# Fitting a helical minibinder to an NlpC/P60 protein

The surface this binder covers is a patchwork of strands and loops on an NlpC/P60 family protein from Chitinophagaceae. It mixes exposed backbone and polar side chains with a few aromatic and aliphatic ones. The binder is a helical protein of 93 residues.

Target sequence: MPFIICCVPVSPLRAESSHKSEMISQLLLGEGGELLEEAEYFVKLRCLHDGYEGWCQRSQVAIVESLPGYRDNGLYVGDWTDKVLINGVTAWVPMGTPVLAPAQEVIQAGPYKLQYTTGSAWNVAGAVPTAEAIKARAERFLNTPYLWGGRSIFGIDCSGYCQMVFRFFNIPLLRDAYLQATQGESIGFLQEVRCGDLAFFDNAEGRITHVGILLNEQEIIHASGKVRIDKIDNAGIVHTDTGLRTHQLRIIKRYW

Starting binder: MTNRERFLELSAEVKEKFEEFLKTGDDKEFKEAILRLKNFLEEVFKGSPYREEFQLAWDLFMNELEGTGYVDREQNEEFLNALRLLLDEEEER

Backbone model:
């Protein structure tokens, strides 16, 4: 089966084969998956990193017989941005972008040649998800604007934020909050939490639609308007700026 | 119909018209759905200790929508959820 590889820094993944369709996720440069379906201007894939399915624009990807590069080497862009050459032209890629080769190597992805710098590469091999390490990574995203469907420092949603933080510890989270809530081990009481536990919140219909990373029993870091720290108690989150309750706590989970 | 059931019906209409607003850019039916929800909740919170919080949630949302001409899915979801939590508190009194 052919594969799709993302050939721009950040590519929308959409629910339907239309520019007006909801953005449900994003691909970062070098991410890819199995080709499922083709339409005139869009292709549908199943992403390898989280199994999520969606449509991306043909002009932003390449169809290939096999995904190129070193994909299980555990290397990612480790800080804000780094540079990659795409057909000899500099592109800026965000934190969490997979580093698919050493700098001296050129990767061919259909019509695109990719060359990496490794100045900020993070290696997940041996990464230990200690409280200090998780908090430090989580805080690198502070003030990232909220973007529905987003997975980068240029715009991120609540579950994408958790997914990207935990990528640096080789803990693969699914794409949506309700799917992430099916993973991990349940924690029964807020007093038992450790930094790095995830808290999940429901909406008016009782469905899980929000998630954040607990820093301790009283504070949560999450993408809500922007990546921010708010107070939390057994009832849920209190918005620091307004004092309103906006999220009712439903489940706490541990993944590490 | 209970207040909770009426809320769910009105909030579902708001969500439906919100998606239409995103697709078309026309906020007329979306604003009409929001006002029907407001009128219902004004009666629910009449004389309630939660009335000021209800008004704050309303004002924050409408100031954004009227001031910029747009709200996103997260803002709409948080708005409806804040209203639901206030209704739950009122119903449990």
């Amino acid at each position: 089966m052919p594969f799709i590889i993302c050939c721009v820094p950040v590519s929308p993944l959409r629910a339907e084969s239309s520019h007006k369709s909801e953005m449900i996720s994003q691909l970062l440069l070098g991410e890819g998956g199995e080709l499922l379906e083709e339409a005139e201007y869009f292709v549908k894939l199943r992403c390898l990193h989280d199994g999520y399915e969606g449509w991306c624009q043909r002009s932003q990807v390449a169809i290939v017989e096999s995904l190129p590069g070193y994909r299980d080497n555990g290397l990612y862009v480790g800080d804000w941005t780094d540079k990659v050459l795409i057909n000899g032209v500099t592109a800026w890629v965000p934190m969490g972008t997979p580093v698919l080769a050493p700098a001296q190597e050129v990767i061919q992805a259909g019509p695109y040649k990719l060359q990496y710098t490794t100045g900020s590469a993070w290696n997940v091999a041996g990464a230990v998800p200690t409280a200090e390490a998780i908090k430090a990574r989580a805080e690198r995203f502070l003030n990232t604007p909220y973007l529905w469907g987003g997975r980068s420092i240029f715009g991120i949603d609540c579950s994408g934020y958790c997914q990207m933080v935990f990528r640096f510890f080789n803990i693969p989270l699914l794409r949506d909050a309700y799917l992430q809530a099916t993973q991990g081990e349940s924690i029964g009481f807020l007093q038992e939490v450790r930094c790095g536990d995830l808290a999940f919140f429901d909406n008016a219909e009782g469905r899980i639609t929000h998630v954040g990373i607990l820093l301790n029993e009283q504070e949560i870091i999450h993408a809500s308007g922007k990546v921010r720290i708010d107070k939390i108690d057994n009832a849920g989150i209190v918005h620091t700026d307004t004092g309103l309750r906006t999220h009712q706590l439903r489940i706490i989970k541990r993944y590490w | 119909m209970t207040n909770r059931e009426r809320f769910l019906e009105l909030s579902a209409e708001v969500k439906e018209k919100f998606e239409e607003f995103l697709k078309t850019g026309d906020d007329k039916e979306f604003k009409e759905a929001i006002l029907r929800l407001k009128n219902f909740l004004e009666e629910v919170f009449k004389g309630s200790p939660y009335r000021e919080e209800f008004q704050l949630a309303w004002d924050l949302f409408m100031n954004e929508l009227e001031g910029t001409g747009y709200v996103d899915r997260e803002q709409n979801e948080e708005f409806l959820n804040a209203l639901r939590l206030l209704l739950d508190e009122e119903e449990e009194r």

Most of the starting contacts come from the binder's fourth helix, through R73, E74, E78, N81, R84 and L85. From helix 1, L8 rests on target A204 and K15 forms a salt bridge with target E205. From helix 3, L56 and L60 meet target L244 and T242, respectively.

Each trial makes a mutation in the parent sequence, meaning the best binder so far. All structures and outcomes here are computed, and none is confirmed by experiment.

## Trial 1: A82->I

Binder A82, on helix 4, only grazes target R245. After A82->I, the binder is predicted to bind much more tightly.

The isoleucine settles against target L244 and T246, and binder E78 now touches T246 too. The larger hydrophobic side chain probably fills space that alanine's methyl group leaves empty. I82 becomes part of the parent sequence.

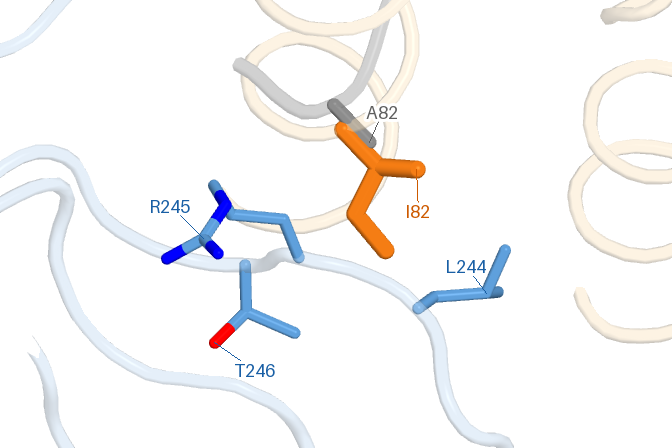
A82->I beside target L244, R245 and T246, with the old side chain in gray, the new one in orange and target residues in blue. The close-ups each come from a single predicted structure, whose polar contacts are dashed; a bond that most other predictions lack is treated as absent in the text.

## Trial 2: L85->E

About a turn further along, binder L85 lies across target R245, T246, H247 and Q248. The L85->E variant is predicted to engage the target far less strongly than the parent sequence does.

No reliable bound arrangement emerges, so there are no new contacts to read. A likely cost is the exchange of nonpolar packing for a carboxylate that prefers to stay in water.

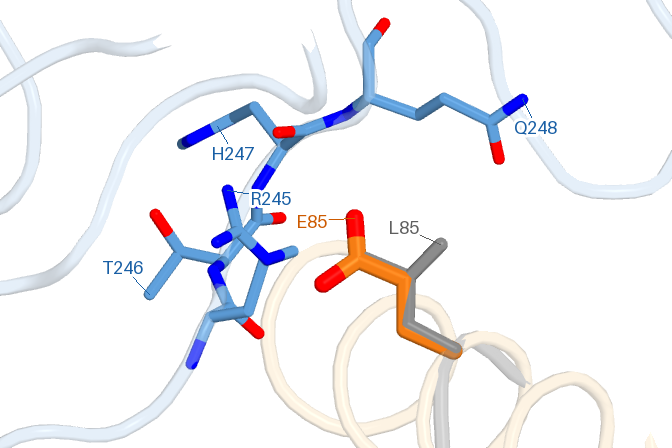
L85->E overlaid on the parent's pose, with target R245, T246, H247 and Q248.

## Trial 3: E78->G

Binder E78, on helix 4, hydrogen bonds to target S224 and leans on T246. Applying E78->G yields a much looser binder in the prediction.

The variant cannot be placed on the target with confidence. Glycine has no side chain to make those contacts, and its flexibility may also unsettle the helix.

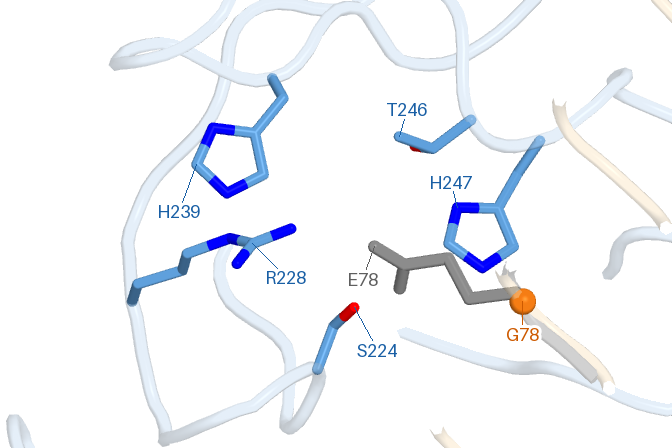
E78->G overlaid on the parent's pose, near target S224, T246 and H247.

## Trial 4: R84->Y

Binder R84, on helix 4, forms a salt bridge with target D202 and hydrogen bonds to Q248 and the backbone of D202 and N203. It also rests against target N203 and A204. Placed in the parent sequence, R84->Y shifts predicted binding favorably.

The tyrosine simply sits against target A204, and the polar network is gone, so the contacts alone do not explain the gain. Perhaps arginine's bonds barely repay the cost of taking charged groups out of water, while a ring covers alanine cheaply. Y84 joins I82 in the parent sequence.

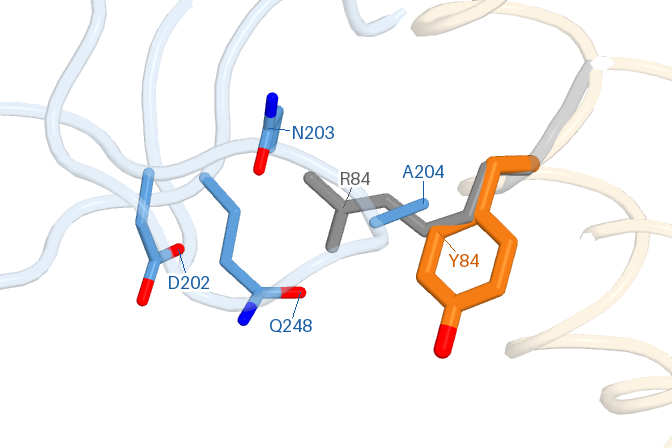
R84->Y with target D202, N203, A204 and Q248.

## Trial 5: L85->Y

This mutation puts an aromatic ring where binder L85 meets the target stretch from R245 to Q248. The model suggests that L85->Y leaves affinity far lower than before.

Tyrosine covers the same stretch and adds hydrogen bonds to the backbone of target D202 and Q248. However, binder N81 loses its hydrogen bond to the backbone of target T246. The bulky ring may nudge the helix out of position, at a cost the new bonds cannot cover.

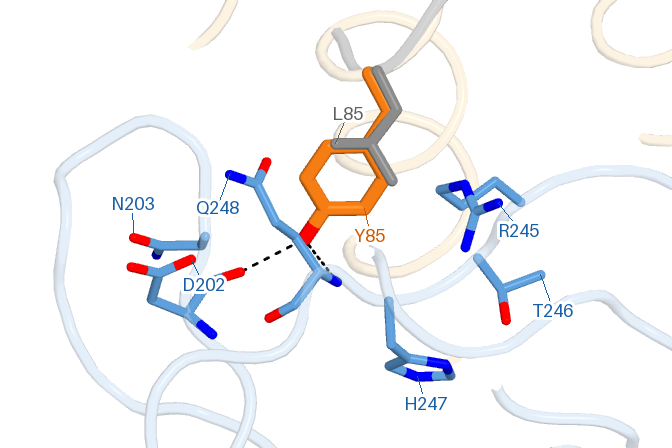
L85->Y with target D202, N203 and R245 through Q248.

## Trial 6: L8->F

In the parent sequence, L8 on helix 1 touches target loop residues A204 and E205. After L8->F, the binder is expected to bind more loosely.

Phenylalanine stays on A204 but no longer meets E205. A flat, rigid ring seems to follow this loop less well than branched leucine does.

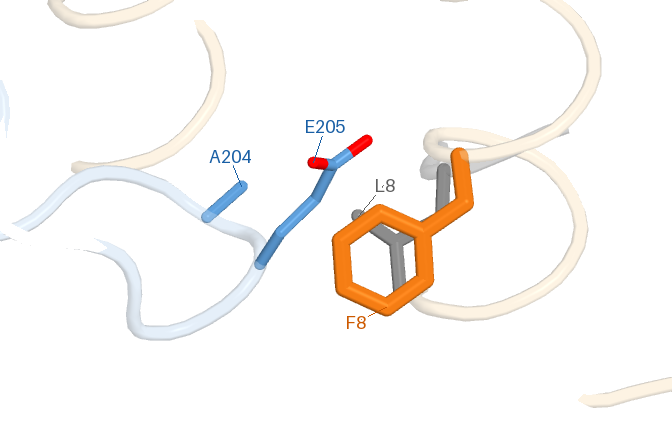
L8->F with target A204 and E205.

## Trial 7: N81->Q

Binder N81, on helix 4, hydrogen bonds to the backbone of target T246, and glutamine offers the same amide on a longer arm. The N81->Q variant is predicted to hold the target less strongly than the parent sequence does.

Glutamine bonds to the backbone of target D202 instead and lies against N203. The extra methylene apparently carries the amide away from its better partner.

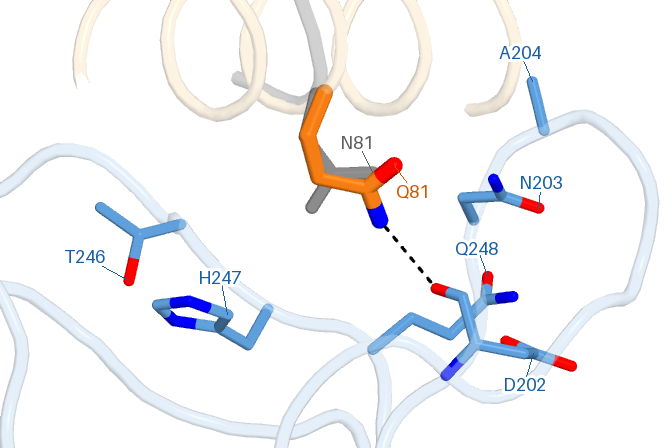
N81->Q among target D202 through A204 and T246 through Q248.

## Trial 8: L85->F

Binder L85, lying on target R245 through Q248, now receives a ring without tyrosine's hydroxyl. L85->F yields a binder with much weaker computed affinity.

Phenylalanine touches the same target residues, and again the bond between binder N81 and the target T246 backbone disappears. Since both aromatics do this, the ring's bulk is a likelier cause than the hydroxyl.

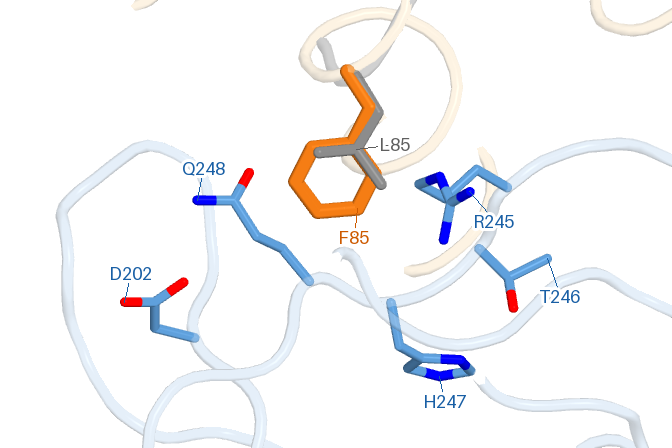
L85->F with target D202 and R245 through Q248.

## Trial 9: E78->T

Short, branched threonine replaces binder E78, which bonds to target S224 and touches T246. In the parent sequence, E78->T leaves predicted binding about where it was.

Threonine keeps the T246 contact and gives up the hydrogen bond, while binder E74 forms one with S224. That handover may compensate for the shorter side chain. With no clear gain, the parent sequence keeps E78.

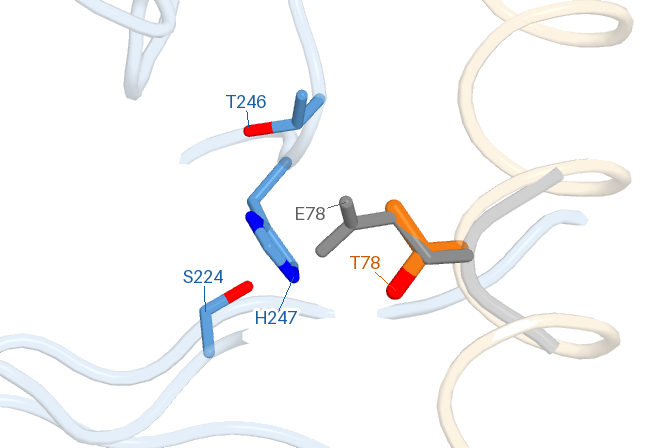
E78->T with target S224, T246 and H247.

## Trial 10: E78->P

Proline now takes the place of binder E78 opposite target S224 and T246. According to the model, E78->P leaves affinity far below that of the parent sequence.

The prediction settles on no trustworthy complex. Proline lacks the backbone NH that a helix uses for hydrogen bonding, so it plausibly distorts the binder's main contact helix.

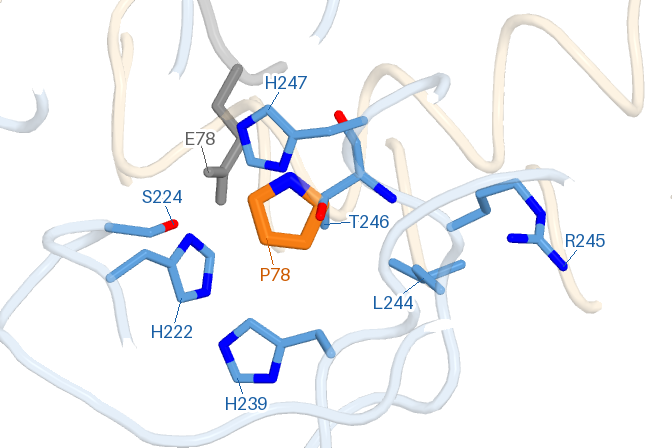
E78->P overlaid on the parent's pose, near target S224 and L244 through H247.

## Trial 11: R73->L

In the parent sequence, R73 on helix 4 lies against target loop residue W148. After R73->L, the binder is predicted to bind far more loosely.

Its position on the target becomes uncertain. Arginine can lay its flat, positive tip over a tryptophan ring, and leucine may lack both the reach and the charge to stand in for it.

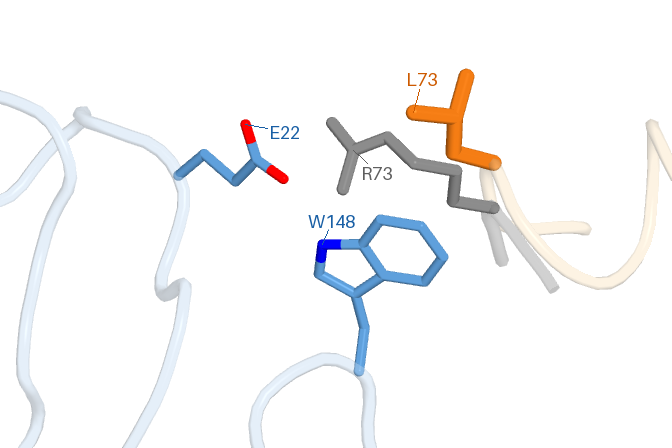
R73->L with target E22 and W148.

## Trial 12: E78->S

Serine brings a small hydroxyl side chain to the spot where binder E78 meets target S224 and T246. The E78->S variant is expected to engage the target much less strongly than the parent sequence does.

Serine makes no consistent contact with the target. Threonine, only a methyl group larger, keeps touching T246 and is tolerated, which suggests that this position needs enough carbon to pack there.

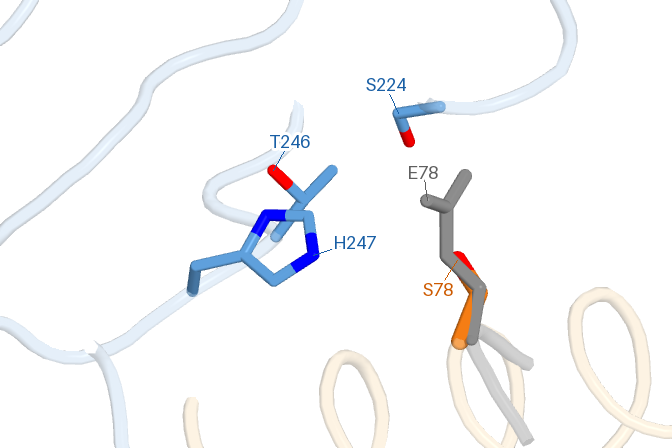
E78->S with target S224, T246 and H247.

## Trial 13: R73->Q

Binder R73, the partner of target W148, becomes a polar but neutral glutamine. R73->Q yields a looser binder in the model, though the drop is smaller than with leucine.

Glutamine still touches W148. Its flat amide may partly imitate arginine's tip while missing the attraction between a positive charge and an aromatic ring.

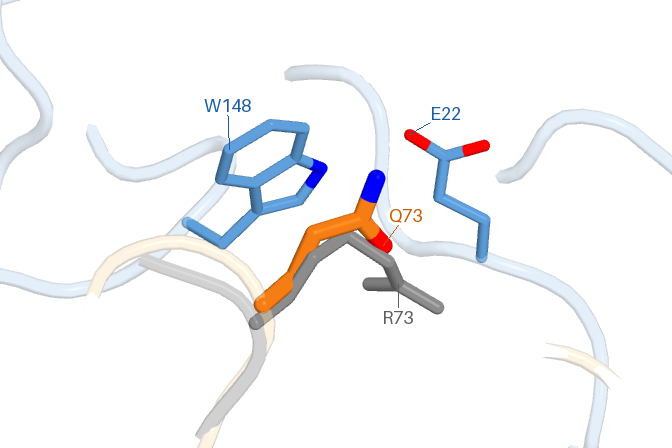
R73->Q with target E22 and W148.

## Trial 14: N81->Y

Tyrosine replaces binder N81, whose amide bonds to the backbone of target T246. Placed in the parent sequence, N81->Y shifts predicted binding sharply for the worse.

No dependable binding geometry is found. The ring is probably too large for this spot and unable to reproduce asparagine's short reach to the backbone.

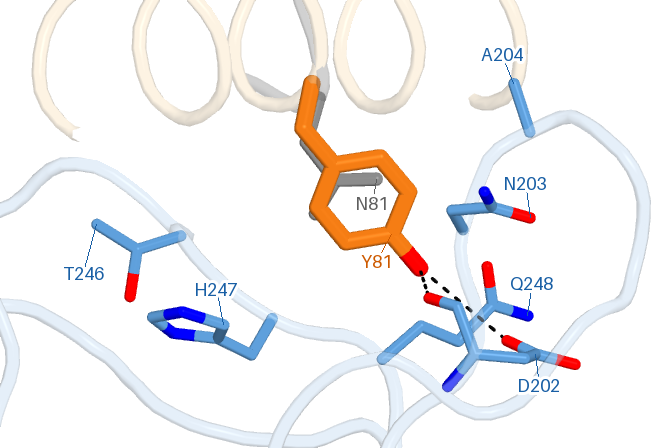
N81->Y among target D202 through A204 and T246 through Q248.

## Trial 15: L56->Y

Binder L56, on helix 3, rests on target L244. The model suggests that L56->Y leaves affinity essentially unchanged.

Tyrosine keeps that contact and extends to target T242, while binder A57 also meets L244. This loop seems to have room for a larger residue without rewarding it, and the parent sequence keeps L56.

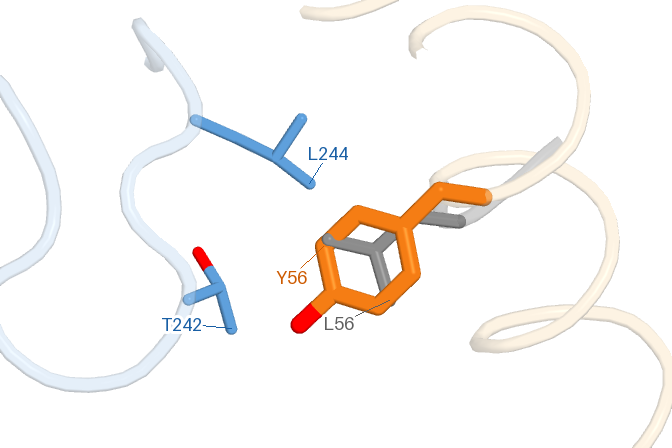
L56->Y with target T242 and L244.

## The resulting binder

The best design of the series carries A82->I + R84->Y. It has a confidently modelled interface and is predicted to bind far better than the starting binder.

Final binder: MTNRERFLELSAEVKEKFEEFLKTGDDKEFKEAILRLKNFLEEVFKGSPYREEFQLAWDLFMNELEGTGYVDREQNEEFLNILYLLLDEEEER

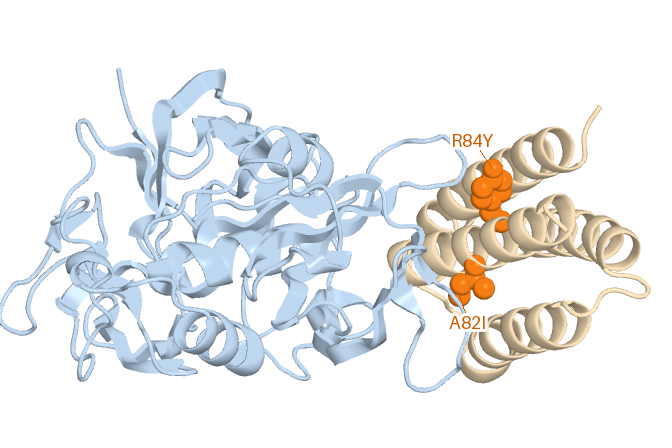
The whole final complex, with the target in pale blue, the binder in pale orange and the side chains that differ from the start as orange spheres.

## What this target wants

The predictions favor a binder whose fourth helix fits closely along target L244 through Q248. That means isoleucine over alanine at binder position 82, a short asparagine at 81 to reach the target T246 backbone, and leucine at 85. Position 78 does best with a side chain that packs against target T246, either glutamate or threonine. Arginine is preferred at 73, facing target W148, and tyrosine over arginine at 84, facing target A204.

Outside that helix, leucine is favored over phenylalanine at binder position 8, while 56 accepts leucine or tyrosine. Binder K15, E53, L60 and E74 also touch the target, but their preferences are untested.

The predictions argue against aromatic rings at 81 and 85, a longer amide at 81, a negative charge at 85, leucine or glutamine at 73, and glycine, proline or serine at 78. On this surface, they appear to reward a side chain of the right size and shape more than one that simply adds hydrogen bonds.